The target is a bacterial 4-oxalocrotonate tautomerase-like domain-containing protein: MPLMYVNYPEDTFTQEAIDKLAMQLTNFGEDAEKIPKTPYLFSTTWVYFRPYPKELVFHGGKSGGRNVISLEVNVFEGGLDYAAKKEFYKKATDAIAEATGMPKDKRRPVYILFRDVPDINWGFFGNIIAINDLLVASEDEEPI

The starting antibody Fv, numbered sequentially along each chain, is: VH: QVQLQESGPGLVKPSETLSLTCTVSGFSITSAALHWVRQAPGKGLEWLGVIALIEKTNYNTPFTSRLTISVDTSKNQFSLKLSSVTAADTAVYYCARSYFTYFDHWGQGTLVTVSS VL: EIVLTQSPDFQSVTPKEKVTITCRASQSVSISLHWYQQKPDQSPKLLIKHASELASGIPSRFSGSGSGTDFTLTINSLEAEDAATYYCQQWYKLPVTFGQGTKLEIK

Modelled complex:
């Protein structure tokens, strides 16, 4: 049930690439958590695409960076181990690079940052929520 | 160190209510999903039900009319009540903690015999 | 409800031999299939989680494989202390269910 934000310069992706990448990131995040992909649990993974005007994206203090993309991933603390995060970095970087059309033999300037968020710091539907609350609910609840 | 321990009467008469308590330590009862699982003598494991942080419960189908699982956060305890018991309810009762979809810690178990 | 069927129900095995136990689910459980060891008069102990991941403190002679409906627990070079009953368990969908168990005895 990760909460994700993709930060990118405007016009980096076509809408078709965004649709595909959003589904890929959802699957990668749910796979990394190793939870059932029920319709309800699948719907608890959210991905926001946040375009920035090109002149407001800087790297090295200079604007106009086209290939610098960051992915912020908020997860339950303790849900992903070293191996799960490593695999996610690989798959997500590859998927983002593909979505931009970057050549495979070029450096891929993609930041991926995990935030491991303690259970009590998650508010969901107005309550403190742990991962097992969502697992118990998954049989009874309609997709969001 | 995470620990769970069952307590309650070892003998219950037919038609009465079986009542057990699980006392937990090494974690907050409000931070986990907690289950009851039983095992009739010489038989396999049977899941009874679960209570989650938001006090949502789910009971195995044969027990939906007889089973109540509840929590007492002030005592770091959760409990099982199974009404209208018969000899078929004779079993070792375990409390267990789940992490994601597997049980990472179990109590030692307590035998409950249903007999007149 | 998802039924888990283990095979065999019982096996008598010589130490140092390889043992294979299977678990078949009545419908896909993806990798939400876990294995437990239970010795006489003891509570179950987690061996394998998510089909193939060794639980903390479990000897490397234990391994698991499979996804979907067909799963295998393997014990390479069986040791005397491995005499126990083994259970598979799923929570892909509630209710949580267990296989009927496989009892291993050592010759």
């Amino acid at each position: 049930m990760p909460l994700m934000y993709v930060n990118y310069p405007e016009d980096t992706f076509t809408q078709e690439a965004i649709d595909k990448l959003a589904m890929q990131l959802t699957n990668f995040g749910e796979d990394a958590e190793k939870i059932p992909k029920t319709p309800y649990l699948f719907s608890t993974t959210w991905v926001y695409f946040r375009p920035y005007p090109k002149e407001l994206v800087f790297h090295g203090g200079k604007s106009g960076g086209r290939n610098v993309i960051s992915l912020e991933v908020n997860v339950f603390e303790g849900g992903l181990d070293y191996a799960a995060k490593k695999e996610f970095y690989k798959k997500a970087t590859d998927a983002i690079a593909e979505a931009t059309g970057m050549p495979k033999d070029k450096r891929r300037p993609v930041y991926i940052l995990f935030r491991d968020v303690p259970d009590i710091n998650w508010g969901f539907f107005g309550n403190i929520i742990a991962i097992n609350d969502l697992l118990v609910a998954s049989e009874d609840e309609e997709p969001i | 160190q995470v620990q769970l321990q069952e307590s309650g009467p070892g003998l219950v008469k037919p038609s009465e209510t079986l009542s057990l308590t699980c006392t937990v330590s090494g974690f907050s009862i409000t931070s986990a999903a907690l289950h009851w699982v039983r095992q009739a003598p010489g038989k396999g494991l049977e899941w009874l039900g679960v209570i989650a942080l938001i006090e949502k419960t789910n009971y195995n189908t044969p027990f939906t009319s007889r089973l109540t699982i509840s929590v007492d956060t002030s005592k770091n305890q959760f409990s099982l009540k199974l009404s209208s018991v018969t000899a078929a309810d004779t079993a070792v009762y375990y409390c267990a903690r789940s992490y994601f979809t597997y049980f990472d810690h179990w109590g030692q178990g307590t035998l409950v015999t249903v007999s007149s | 409800e998802i039924v888990l069927t283990q095979s065999p129900d019982f096996q008598s095995v010589t130490p140092k031999e390889k043992v294979t136990i299977t678990c078949r689910a009545s419908q896909s459980v993806s990798i939400s299939l876990h294995w437990y060891q239970q010795k006489p008069d003891q509570s179950p102990k987690l061996l394998i989680k998510h089909a193939s991941e060794l639980a903390s403190g479990i000897p490397s002679r234990f391994s698991g494989s499979g996804s979907g409906t067909d799963f295998t627990l393997t014990i390479n070079s069986l040791e005397a202390e491995d005499a126990a009953t083994y259970y598979c368990q799923q929570w892909y969908k509630l209710p949580v269910t267990f296989g009927q168990g496989t009892k291993l005895e050592i010759k």

All structures and changes in binding described here are predicted, not measured.

Q: Is binding better after heavy-chain S98Y/Y99T, or not?

A: It is predicted to be worse than for the starting design, which remains the reference. There, heavy-chain S98 only grazes target N132, while heavy-chain Y99 hydrogen-bonds to the backbone of target G78. The new design has no reliable pose, and neither change can be blamed alone.

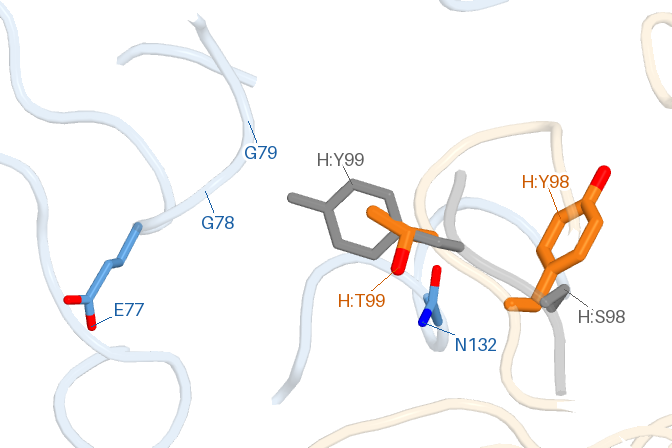
Heavy-chain S98Y/Y99T near target G78 and N132, with old side chains in gray, new ones in orange and target residues in blue. Here and below, any dashes link polar atoms that lie close in one sampled model; the text counts only contacts that most of the models share.

Q: Does heavy-chain Y99V damage binding to the target?

A: It does; predicted binding suffers. Valine lacks the reach and the hydroxyl of tyrosine, so it probably forfeits the hydrogen bond to target G78, though the model is too uncertain to show this.

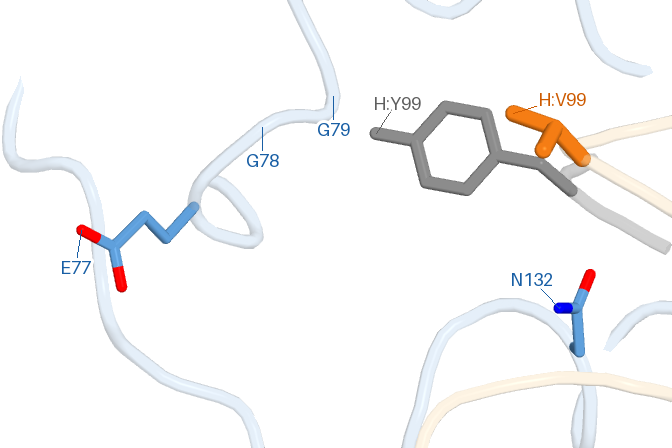
Heavy-chain Y99V beside target E77, G78 and G79.

Q: Does heavy-chain K56Y/light-chain L94K strengthen or weaken the complex?

A: It is predicted to weaken it. In the reference, heavy-chain K56 lies against target V136 and A137 and forms a salt bridge with target D140. Light-chain L94 also touches target V136 and makes a backbone hydrogen bond to target E139. No dependable pose emerges, so the cause could be the lost charge pair, a new charge beside a hydrophobic residue, or both.

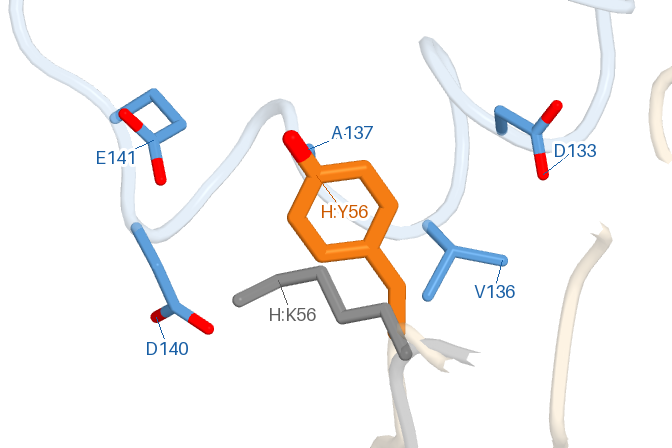
Heavy-chain K56Y with target V136, A137 and D140.

Q: Is binding any better with heavy-chain A52I?

A: No, it is computed to be worse. The alanine sits against target D133 and V136, on a helix. Isoleucine may be too bulky for that space, although its placement is uncertain.

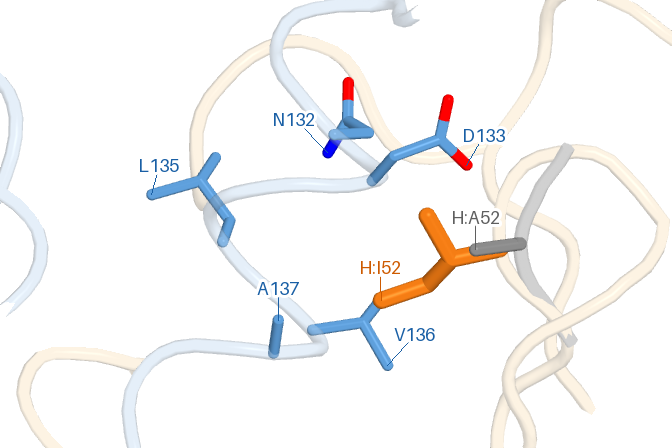
Heavy-chain A52I laid onto the reference pose, near target D133 and V136.

Q: Does heavy-chain T101V/light-chain Y92P harm binding?

A: Yes, modelled binding suffers. Both original residues rest on target P36, and the new design cannot be placed with confidence. Valine removes a hydroxyl, while proline removes an aromatic ring and constrains the backbone; either change could be responsible.

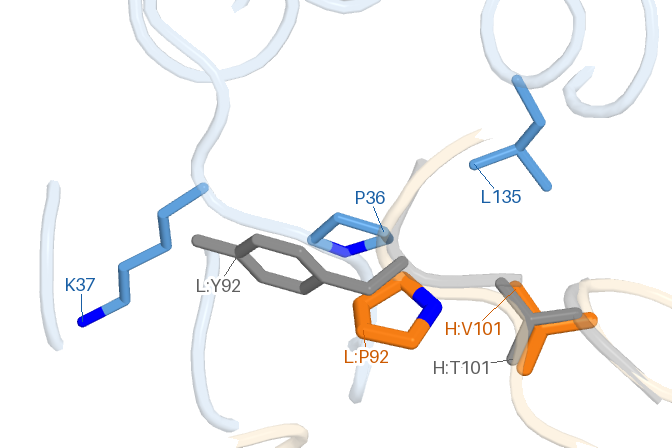
Heavy-chain T101V/light-chain Y92P around target P36, K37 and L135.

Q: Does light-chain W91V make the complex stronger or weaker?

A: Weaker, by prediction. The broad tryptophan ring covers target L135 and V136. Valine is probably too small to span this hydrophobic patch, but there is no trustworthy pose to confirm it.

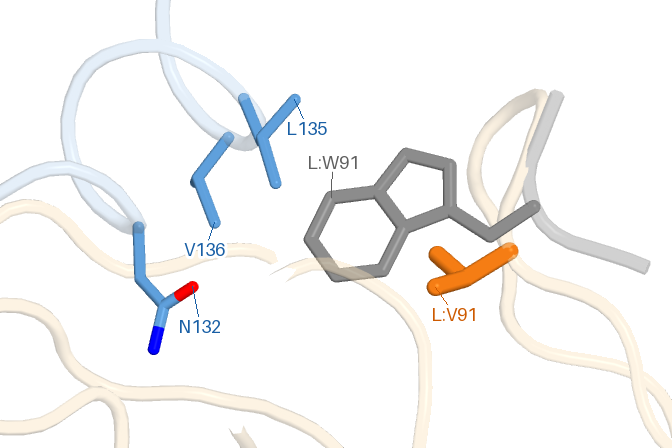
Light-chain W91V next to target N132, L135 and V136.

Q: Does heavy-chain K56N improve binding, or not?

A: It does not; predicted binding is worse, and the starting design is still the reference. Short, neutral asparagine cannot reproduce the salt bridge to target D140 and offers less surface to target V136 and A137. Those losses are plausible causes, though the new contacts are unresolved.

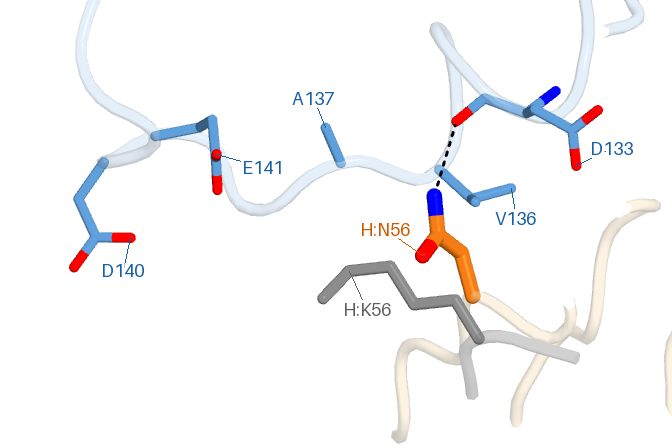
Heavy-chain K56N with target V136, A137, D140 and E141.

Q: Does heavy-chain F100L damage binding?

A: It doesn't; predicted binding improves, and this design becomes the reference. Phenylalanine presses against target E33, I35, G79 and I131, whereas leucine keeps only the backbone hydrogen bond to target N132. Elsewhere, heavy-chain L53 loses touch with target I128, and light-chain E53 is no longer close to the like charge of target D81. Reduced repulsion may help, or the ring may suit this partly polar site poorly, but the contacts do not clearly explain the gain.

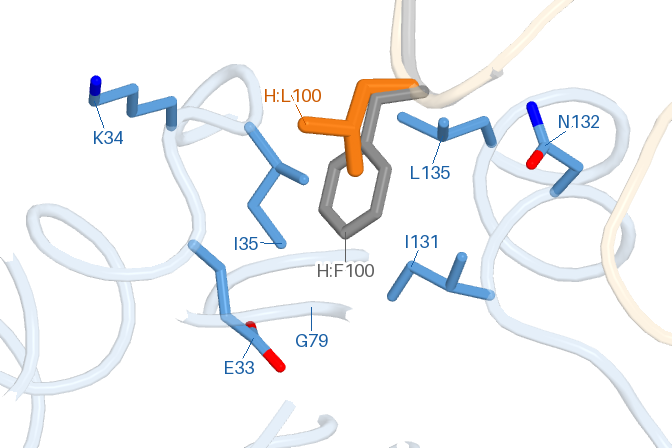
Heavy-chain F100L among target E33, I35, G79, I131 and N132.

Q: Does heavy-chain L100K strengthen or weaken the complex?

A: It strengthens the modelled complex and is carried into the reference. Lysine retains the backbone bond to target N132, lies along target I35 and G79, and hydrogen-bonds to the backbones of target E33 and G79. Heavy-chain S98 also gains a backbone hydrogen bond to target N132. The site appears to suit a flexible hydrocarbon stem ending in a donor for backbone carbonyls.

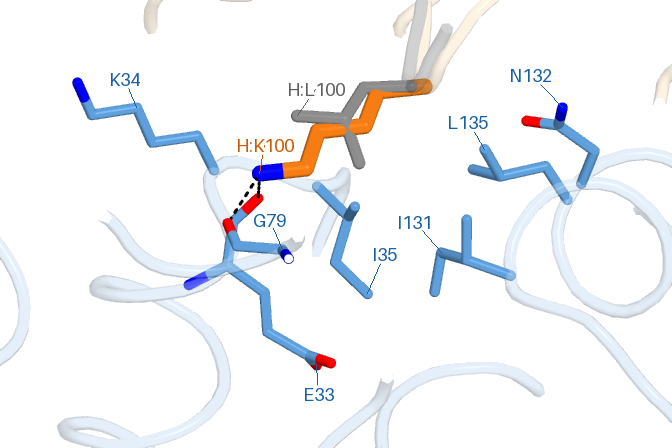
Heavy-chain L100K among target E33, I35, G79 and N132.

Q: Is binding better after heavy-chain L53S/light-chain S30D, or not?

A: Better, yes, according to the prediction, and both changes join the reference. Serine gives up the leucine's packing against target I128 and D133, but keeps the backbone hydrogen bond to D133 and adds a side-chain bond to it. Heavy-chain K56 now packs against target D140 and regains the salt bridge seen in the starting design. Light-chain position 30 has no lasting contact before or after. A hydroxyl beside an aspartate is a reasonable explanation, but neither change is tested alone.

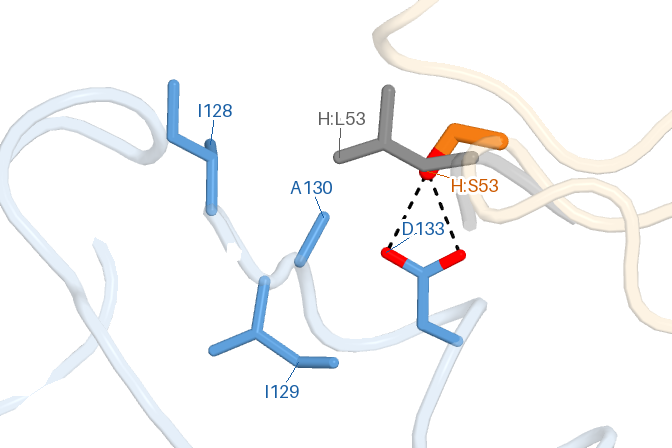
Heavy-chain L53S beside target I128 and D133.

Q: Does heavy-chain V50L hurt binding?

A: It does; computed binding declines, so valine stays. Either residue touches target V136, but with leucine, heavy-chain A52 loses its packing against target D133, as does heavy-chain K56 against target A137 and D140. The longer side chain may hold its neighbours away from the target.

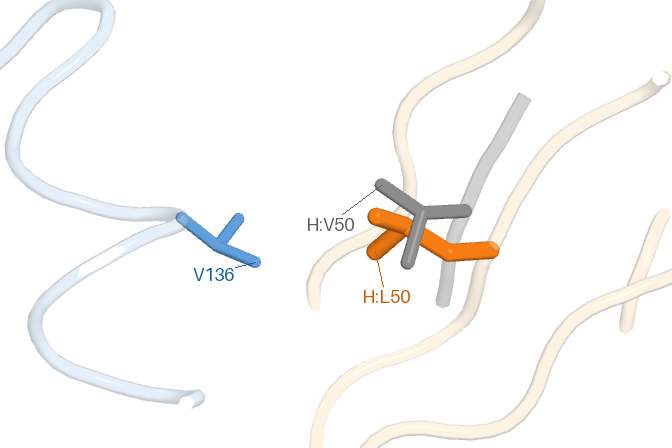
Heavy-chain V50L with target V136.

Q: Does light-chain L94I tighten or loosen the complex?

A: Neither; predicted binding is about the same, and the reference keeps leucine. Isoleucine still rests against target E139, though the backbone hydrogen bond to that residue disappears. Similar size and hydrophobicity may be enough here.

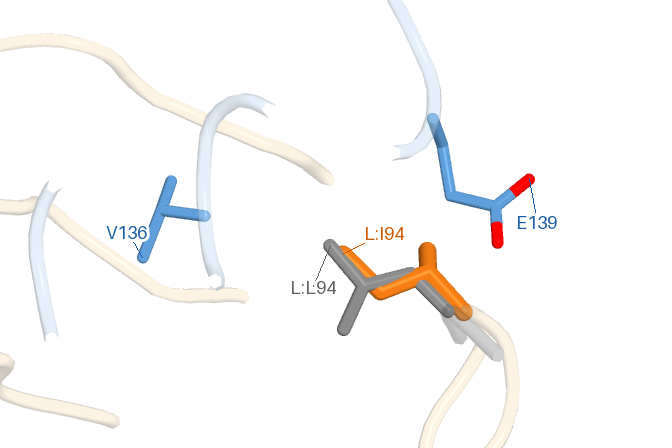
Light-chain L94I near target V136 and E139.

Q: Is binding better with heavy-chain S53Q?

A: Not better; it is essentially unchanged in the prediction, so serine stays. Glutamine preserves the backbone and side-chain hydrogen bonds to target D133, packs against it, and reaches the backbone of target I128 with another hydrogen bond. The cost of ordering a longer side chain may offset these additions.

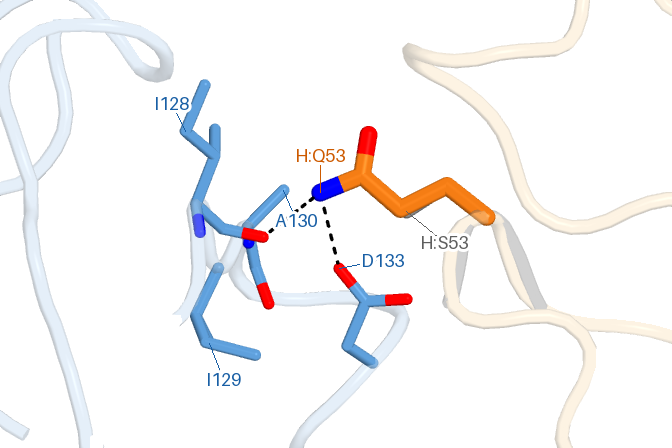
Heavy-chain S53Q beside target I128 and D133.

Q: Does heavy-chain K100H damage binding to the target?

A: It does; predicted binding suffers greatly, and lysine is retained. Histidine still hydrogen-bonds to the backbone of target E33, and the backbone bond to target N132 survives. Gone are the hydrogen bond to target G79, the packing against target I35 and G79, and the packing of heavy-chain K56 against target D140. Leucine also lacks the lysine's contacts with target I35 and G79, so a poor fit of the rigid, mostly neutral ring may add to the penalty.

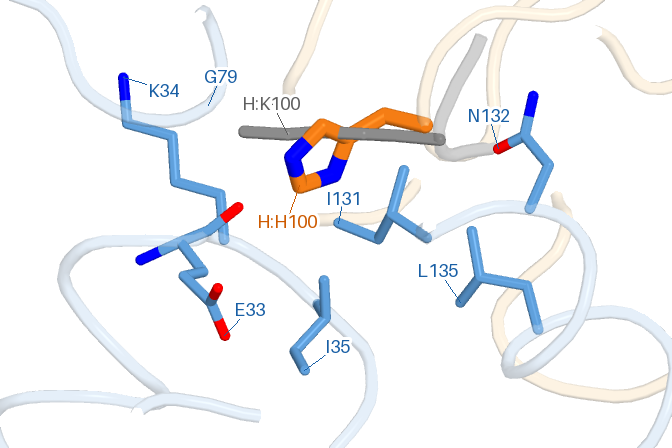
Heavy-chain K100H among target E33, I35, G79 and N132.

Q: Which design comes out best overall?

A: The one carrying heavy-chain L53S/F100K and light-chain S30D. It is predicted to bind far better than the starting design, with moderate confidence in the modelled interface. Its sequence is: VH: QVQLQESGPGLVKPSETLSLTCTVSGFSITSAALHWVRQAPGKGLEWLGVIASIEKTNYNTPFTSRLTISVDTSKNQFSLKLSSVTAADTAVYYCARSYKTYFDHWGQGTLVTVSS VL: EIVLTQSPDFQSVTPKEKVTITCRASQSVDISLHWYQQKPDQSPKLLIKHASELASGIPSRFSGSGSGTDFTLTINSLEAEDAATYYCQQWYKLPVTFGQGTKLEIK

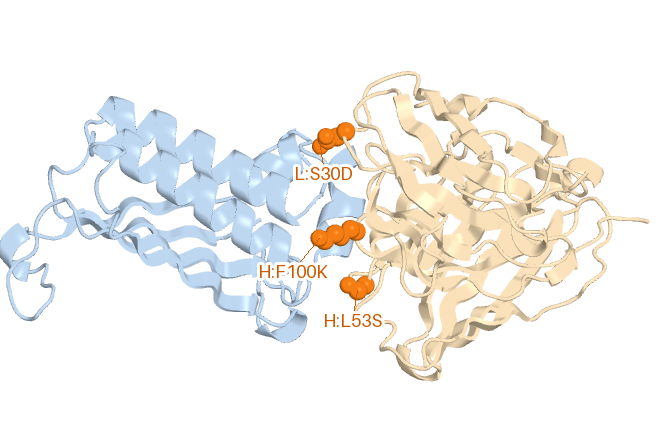
The whole final complex, with the target in pale blue, the binder in pale orange and the side chains that differ from the start as orange spheres.

Q: What does this target want from a binder?

A: The predictions favor lysine at heavy-chain position 100, where it can lie along target I35 and reach the backbones of target E33 and G79. They also favor heavy-chain Y99 for bonding to target G78, heavy-chain K56 for pairing with target D140 and E141, and light-chain W91 for covering target L135 and V136.

Around target D133 and V136, they prefer compact heavy-chain V50 and A52. Polar serine or glutamine serves about equally at heavy-chain position 53, as does leucine or isoleucine at light-chain position 94. Support for heavy-chain T101 and light-chain Y92 against target P36 rests only on a paired change.

The changes to avoid, by these predictions, are added bulk at heavy-chain positions 50 and 52, loss of the positive charge at heavy-chain 56, a ring at heavy-chain 100, and small replacements for heavy-chain Y99 or light-chain W91.